The starting design was a 68-residue minibinder with three helices, modelled against the HTH-type transcriptional regulator immR from Oscillospiraceae.

Target sequence: MNKNIDYTALGKRIKNKRIEKGFTQEQLGELCELSAAHIGHIERGTRILSVDVLFRISQALDTSIDWLVFDSVENKHMLNEINSVLKDTDKTKVTTFLNTVRVLADNIDKL

Starting binder sequence: NNMSKSEEEKEEREMRLLIIYIKARRIIKYLKKEDSEDAKELIKLLEKIKKKIEKLFPKIKKLEPYFD

Modelled complex:
Amino acid sequence: MNKNIDYTALGKRIKNKRIEKGFTQEQLGELCELSAAHIGHIERGTRILSVDVLFRISQALDTSIDWLVFDSVENKHMLNEINSVLKDTDKTKVTTFLNTVRVLADNIDKL
Amino acid sequence: NNMSKSEEEKEEREMRLLIIYIKARRIIKYLKKEDSEDAKELIKLLEKIKKKIEKLFPKIKKLEPYFD
């Protein structure tokens, strides 16, 4: 269930939104208190992104944190998968899924 | 200019916790329309996950208004 963060996909969404707003990397960097080079690395997915930097970028681009991390297509796919599992008549699959979530809940500090 | 390895690990963990928190929040909102016992059980588990993340990463509560 848990995957490593796809910084390439995240960086691409940041870049696309920046271009939509008409900002250069330098202009976005000024708004986020980051260098243009740093913005460039983030957009290419070659530098990890802290939650604080993500927040500053979301504010500069006037977009939600969850849109940058998890766009509407990914939301719909995730919800369809949950619905499919919960409506499955095979109780073994539903029980296994719930136990997997329970294991995640018990071990969240190990992520 | 370079963060220590320990600081990078902390930042990556915080990003993973944020993503899990956002996903849990979305699934709970969706499931509140459901009237099945399995959906209610999943909601309980996801609320537990959210609460544990809030203890591990208290800053996330301050960010919640900006998730939508």
């Amino acid at each position: 269930m848990n995957k490593n963060i796809d910084y390439t996909a995240l960086g691409k969404r940041i870049k696309n939104k920046r271009i939509e707003k008409g900002f250069t990397q330098e202009q976005l960097g000024e708004l986020c208190e980051l260098s243009a080079a740093h913005i460039g690395h983030i957009e290419r997915g070659t530098r990890i992104l802290s939650v604080d930097v993500l927040f500053r970028i979301s504010q500069a681009l006037d977009t939600s944190i969850d849109w940058l991390v998890f766009d509407s297509v990914e939301n719909k796919h995730m919800l369809n998968e949950i619905n499919s599992v919960l409506k499955d008549t095979d109780k073994t699959k539903v029980t296994t899924f719930l136990n997997t979530v329970r294991v995640l809940a018990d071990n969240i500090d190990k992520l | 200019n370079n963060m220590s390895k320990s600081e990078e690990e902390k930042e990556e963990r915080e990003m993973r916790l944020l993503i899990i928190y956002i996903k849990a929040r979305r699934i709970i909102k969706y499931l509140k329309k459901e009237d099945s016992e399995d959906a209610k059980e999943l909601i309980k588990l996801l609320e537990k996950i959210k609460k544990k993340i809030e203890k591990l990463f208290p800053k996330i509560k301050k960010l919640e208004p900006y998730f939508d």

The binder's first helix ran from target Ile5 and Val51 toward Leu79 and Asn83. Its second helix lay along the target's C-terminal helix, from Val94 to Asp109, while its third helix and tail sat by target Phe55, Ile65 and Asp66.

Every gain, loss or lack of change described here, like every structure, was computed rather than measured. Each design was compared with its parent, the best design up to that point. Residues belong to the binder unless marked as the target's.

## Design 1: positions 15, 23 and 30

Met15Trp, Lys23Trp and Tyr30Val together made predicted binding weaker. Both tryptophans reached further from the first helix, Trp15 to target Leu10 and Val69, and Trp23 to target Asn75 and Leu79. However, Val30 lacked tyrosine's hydrogen bond to target Asn83, and the binder's N-terminal end lost contact with target Ile48. The added bulk may have disturbed how the helix sat.

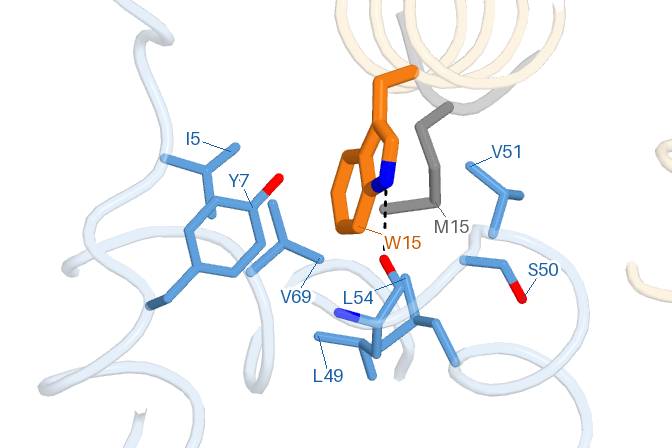
Met15Trp is shown with the old side chain gray, the new one orange and target residues blue, including Ile5, Leu49, Val51 and Val69. Only one of the repeated predictions is pictured each time, with dashes for its possible hydrogen bonds; the discussion ignores those that don't recur across predictions.

## Design 2: positions 13, 45 and 56

With Arg13Lys, Leu45Tyr and Leu56Glu, predicted affinity was about the same, and the parent stayed. The binder shifted: Leu45 had rested against target Leu98, Val101 and Arg102, whereas Tyr45 met target Val85, Leu86 and Phe97 and hydrogen-bonded to Thr89. These contacts may have offset those that positions 13 and 56 lost at the target's C-terminus.

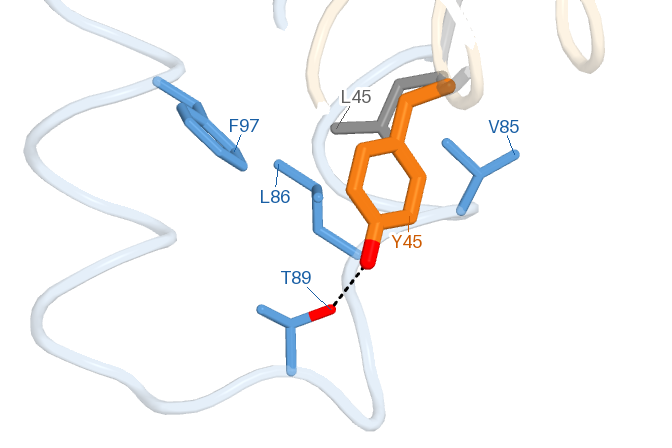
Leu45Tyr is shown by target Val85, Leu86, Thr89 and Phe97, with the old binder overlaid on the new pose.

## Design 3: positions 53 and 56

The second-helix swaps Ile53Ser and Leu56Tyr left predicted binding essentially unchanged and were not kept. Both positions lost their hydrophobic contact with target Ile108. The binder again moved, and new hydrogen bonds from Lys23 to target Asn75 and the backbone of target Val73 possibly compensated.

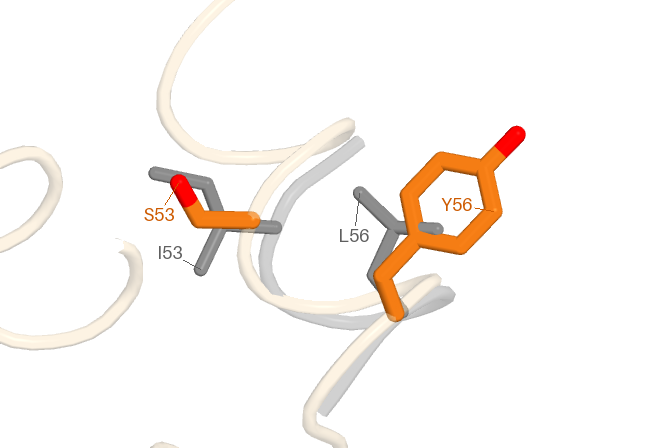
Leu56Tyr and Ile53Ser are shown with the old binder overlaid on the new pose and no target residue near enough to draw.

## Design 4: positions 45 and 68

Leu45Arg and Asp68His brought a large predicted loss. Arg45 put a positive charge beside target Arg102, where leucine had packed, and the salt bridge from Glu41 to that arginine disappeared. His68 removed a like-charge pairing with target Asp66 and made a backbone hydrogen bond to it. Repulsion at position 45 therefore seemed the likelier cause, though neither swap was tested alone.

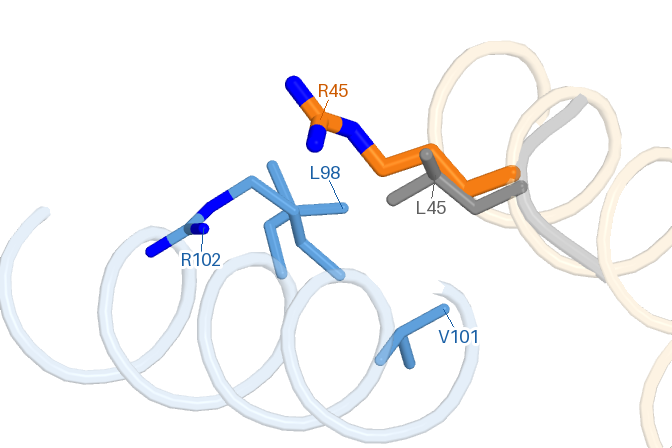
Leu45Arg is shown beside target Leu98, Val101 and Arg102.

## Design 5: positions 13, 14 and 52

Combining Arg13Tyr, Glu14Arg and Lys52Glu was expected to reduce affinity. Tyr13 still touched target Leu111, and position 14 remained at the fringe of the interface. Glu52 stayed against target Ile108 but lost lysine's hydrogen bond to the backbone of target Ala105. A carboxylate cannot donate such a bond, which may have contributed.

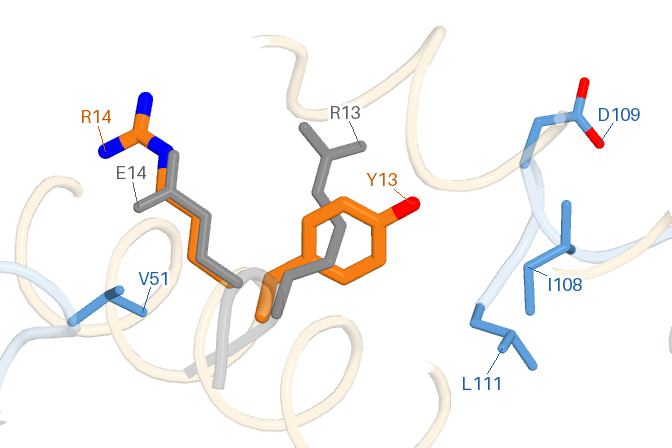
Arg13Tyr and Glu14Arg are shown with target Val51, Ile108, Asp109 and Leu111.

## Design 6: positions 26, 56 and 59

Arg26Asn, Leu56Gln and Lys59Arg had little net effect on predicted affinity, so the starting design remained the parent. Asn26 gave up the salt bridge to target Asp66, and Gln56 left target Ile108 and Asp109, while Arg59 preserved the salt bridge to target Asp52. New packing by Ile19 and Ile20 may have balanced the losses.

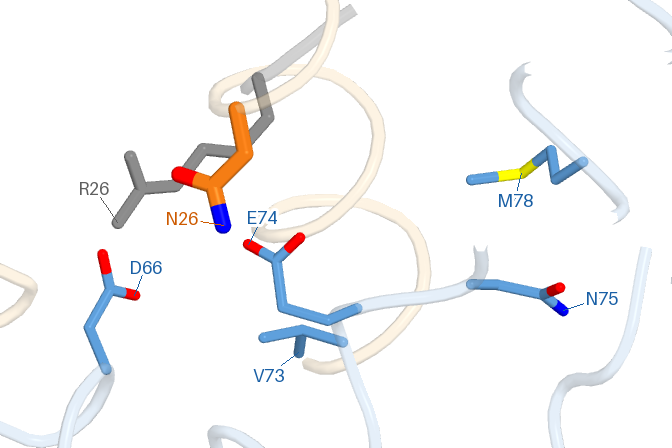
Arg26Asn is shown near target Asp66, Val73, Glu74 and Asn75.

## Design 7: positions 22, 30 and 68

Ile22Val, Tyr30Phe and Asp68Asn together made predicted binding stronger, and all three were carried into the new parent. Asp68 had held a negative charge near target Asp66. Neutral Asn68 instead lay against that residue, made a backbone hydrogen bond to it and also hydrogen-bonded to target Ser64. Val22 added contact with target Phe70, while Phe30 stayed on target Leu79 and Asn83 without tyrosine's hydrogen bond. Relief of charge repulsion was a plausible explanation, but no swap could be credited individually.

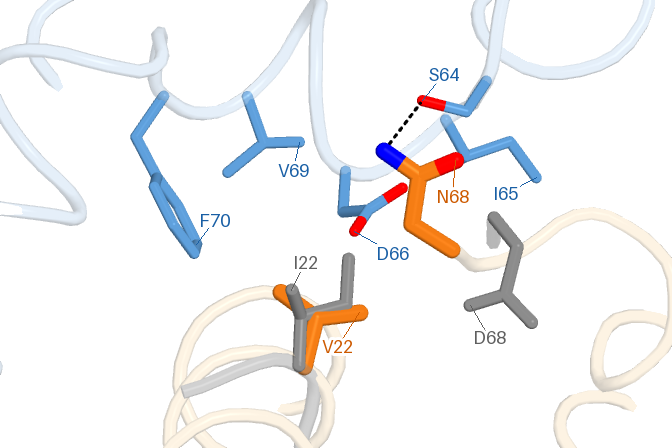
Ile22Val and Asp68Asn are shown with target Ser64, Ile65, Asp66, Val69 and Phe70.

## Design 8: positions 11, 12 and 45

With Glu11Asp, Glu12Val and Leu45Phe, predicted affinity was lower. Each position kept its target partners: Ser50 for position 11, Ile48 for 12, and Val101 and Arg102 for 45. These contacts did not explain the result. Nearby, however, Glu41 lost its salt bridge to target Arg102, and Asp38 parted from target Leu98, perhaps because the phenyl ring needed more room.

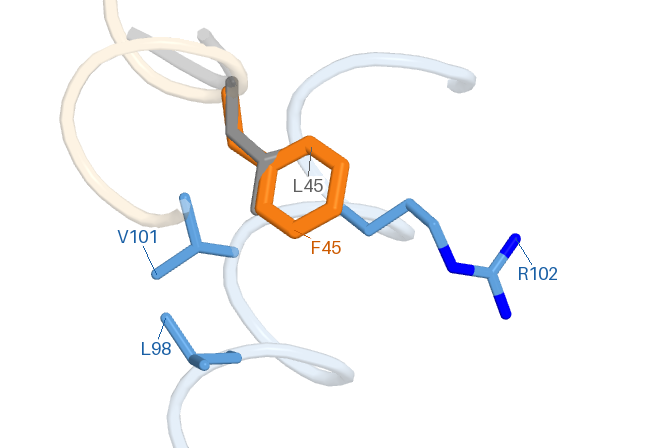
Leu45Phe is shown beside target Leu98, Val101 and Arg102.

## Design 9: positions 49 and 63

Ile49Val and Leu63Val were expected to reduce affinity sharply. In the third helix, Val63 retained contact with target Phe55 and Ile65. In the second, position 49 exchanged target Leu104 and Ala105 for Ile82, Leu86 and Phe97. Although valine is only one carbon smaller, this change of partners suggested that isoleucine helped hold the helix in place.

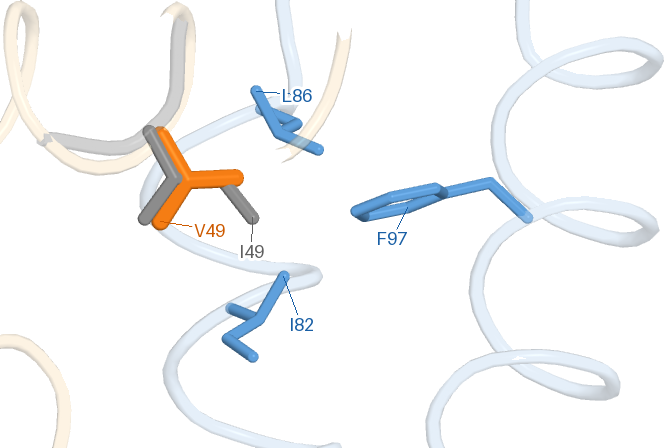
Ile49Val is shown by target Ile82, Leu86 and Phe97, with the old binder overlaid on the new pose.

## Design 10: positions 15 and 49

After Met15Phe and Ile49His, predicted binding was much weaker. Phe15 kept target Val51 and Leu54 and reached additional residues, including target Tyr7 and Leu10. The more polar His49 still touched target Ala105 but lost Leu104. Poorer hydrophobic packing there may have mattered, as may a rigid ring replacing flexible methionine.

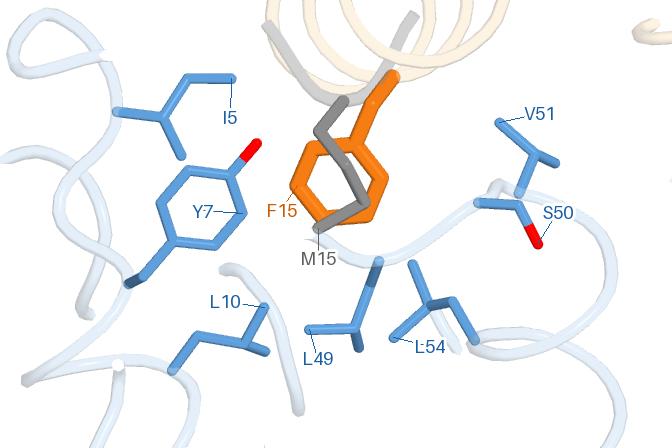
Met15Phe is shown among target Ile5, Tyr7, Leu10, Leu49, Val51 and Leu54.

## Design 11: positions 13, 19 and 26

Arg13His, Ile19Met and Arg26Ala gave neither a clear predicted gain nor a loss, and were set aside. His13 kept a hydrogen bond to the target backbone at Leu111 but not Asp109, and Met19 kept target Val69 but not Ile5. Ala26 touched target Phe70 in place of arginine's bonds to target Asp66 and Asn75, again suggesting that Arg26 was dispensable.

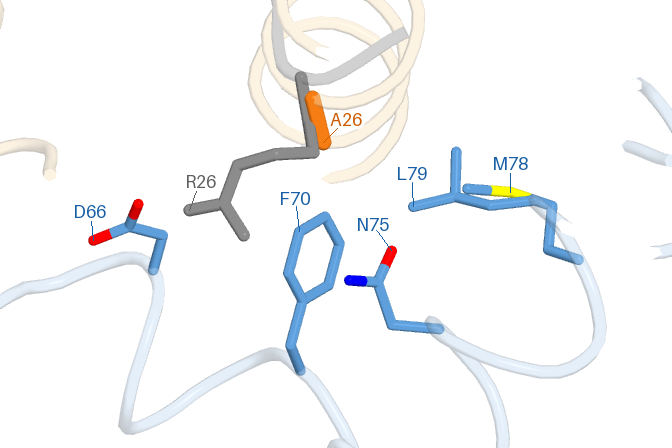
Arg26Ala is shown with target Asp66, Phe70, Asn75, Met78 and Leu79.

## Design 12: positions 49 and 67

The pair Ile49Glu and Phe67Val left predicted affinity far lower. Glu49 lost target Leu104 and brought a charge to a hydrophobic patch, where shedding water is costly. In the tail, Val67 only grazed target Ile65, on which phenylalanine had rested. Every replacement of Ile49 had accompanied a large predicted loss and separation from target Leu104, implicating that contact without isolating it.

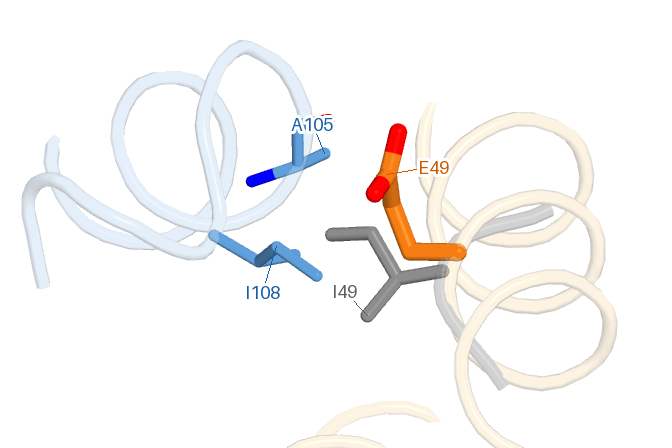
Ile49Glu is shown by target Ala105 and Ile108, with the old binder overlaid on the new pose.

## Design 13: positions 30 and 59

With Phe30Tyr and Lys59Arg, predicted binding held steady, and the parent was retained. The restored tyrosine lay on target Leu79 and Asn83 as phenylalanine had, suggesting that either ring suited the site. Arg59 formed a salt bridge to target Asp52 that this parent lacked, without evident benefit, perhaps because water competes well for such charges.

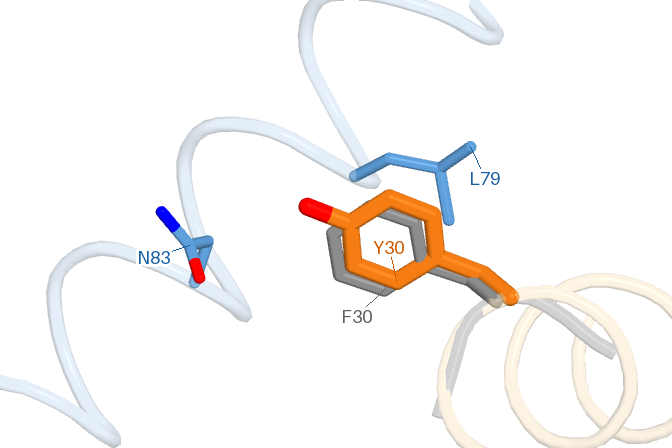
Phe30Tyr is shown beside target Leu79 and Asn83.

## Design 14: positions 19, 41 and 67

Ile19Val, Glu41Tyr and Phe67Trp produced a predicted loss. The shorter Val19 still reached target Ile5 but no longer Val69. Tyr41 leaned on target Leu98 instead of pairing with target Arg102, while Trp67 maintained contact with target Ile65. Either the reduced packing or the missing salt bridge could have contributed.

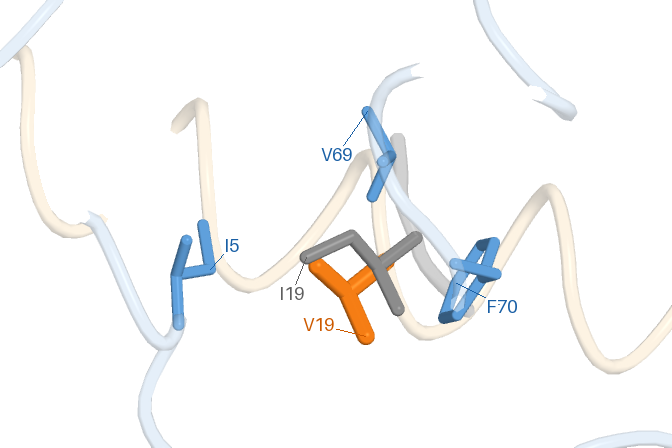
Ile19Val is shown with target Ile5, Val69 and Phe70.

## Design 15: positions 26 and 34

Arg26Ser and Glu34Asp were expected to enhance affinity, and this design became the parent. Ser26 kept a hydrogen bond to target Asn75 while giving up arginine's salt bridge to target Asp66 and its packing against target Met78 and Leu79. In the loop after the first helix, Asp34 just brushed target Leu86 and Lys87, where glutamate had made no lasting contact.

The contacts did not readily explain the gain. Serine may have offered a compact hydrogen-bonding group that alanine lacked and asparagine did not match, but its effect could not be separated from that of Asp34.

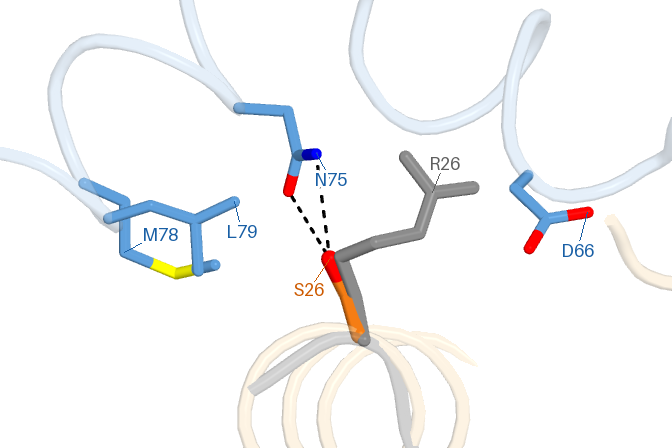
Arg26Ser is shown with target Asp66, Asn75, Met78 and Leu79.

## Design 16: positions 2, 11 and 67

Asn2Arg, Glu11Asp and Phe67Met left predicted affinity level with the parent's and were not adopted. Position 2 stayed off the interface, and Asp11 touched target Ser50 as glutamate had. Met67 lost the packing against target Ile65, suggesting that an aromatic ring was not essential there.

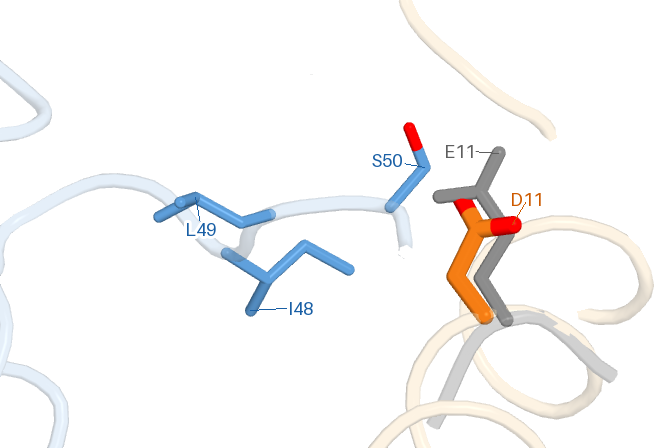
Glu11Asp is shown beside target Ile48, Leu49 and Ser50.

## Design 17: positions 2 and 59

Pairing Asn2Arg with Lys59Met made no appreciable difference to predicted binding, so the parent stayed. Neither original residue had a stable target partner. Arg2 found none either, and Met59 only skimmed target Val51 and Asp52, consistent with both positions being peripheral.

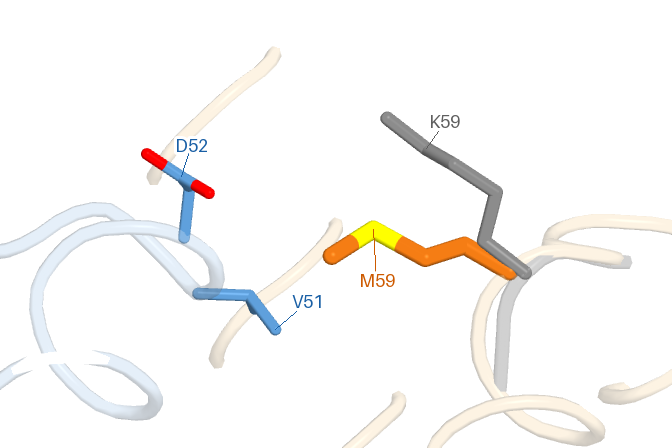
Lys59Met is shown near target Val51 and Asp52.

## Design 18: positions 11 and 41

With Glu11Asp and Glu41Pro, predicted binding was far weaker. Asp11 kept its contact with target Ser50 and had been tolerated in design 16, which pointed toward the proline. Pro41 still touched target Leu98 but lost the salt bridge to target Arg102. Lacking a backbone amide hydrogen, it may also have destabilized the second helix.

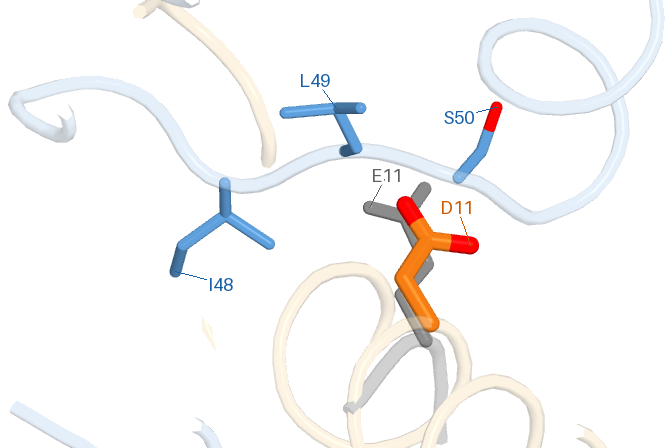
Glu11Asp is shown with target Ile48, Leu49 and Ser50.

## The resulting binder and the target's preferences

Design 15 was the best overall, with higher predicted affinity than the start and a confidently modelled interface. It carried Ile22Val, Tyr30Phe and Asp68Asn from design 7, plus Arg26Ser and Glu34Asp.

Final binder sequence: NNMSKSEEEKEEREMRLLIIYVKARSIIKFLKKDDSEDAKELIKLLEKIKKKIEKLFPKIKKLEPYFN

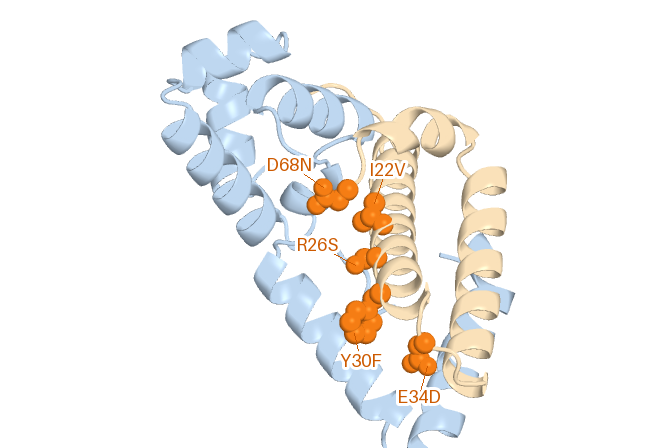
The whole final complex is shown with the target pale blue, the binder pale orange and the side chains that differ from the start as orange spheres.

The predictions favored well-fitted aliphatic side chains at the heart of the interface: Ile49 against target Leu104 and Ala105, Leu45 against target Val101, Met15 among target Leu49, Val51 and Leu54, and Ile19 against target Ile5 and Val69. Around these, they favored Glu41 opposite target Arg102, a hydrogen-bond donor at position 52, and either phenylalanine or tyrosine at 30. The predicted gains came with valine at 22, a small polar serine at 26 by target Asn75, and a neutral amide at 68 by target Asp66. Positions 2, 56 and 59 appeared tolerant.

Because swaps always came in groups, these preferences remained inferences. The predictions argued against replacing Ile49, putting aromatic bulk at position 15, introducing proline at 41, or placing like charges beside target Arg102 or Asp66.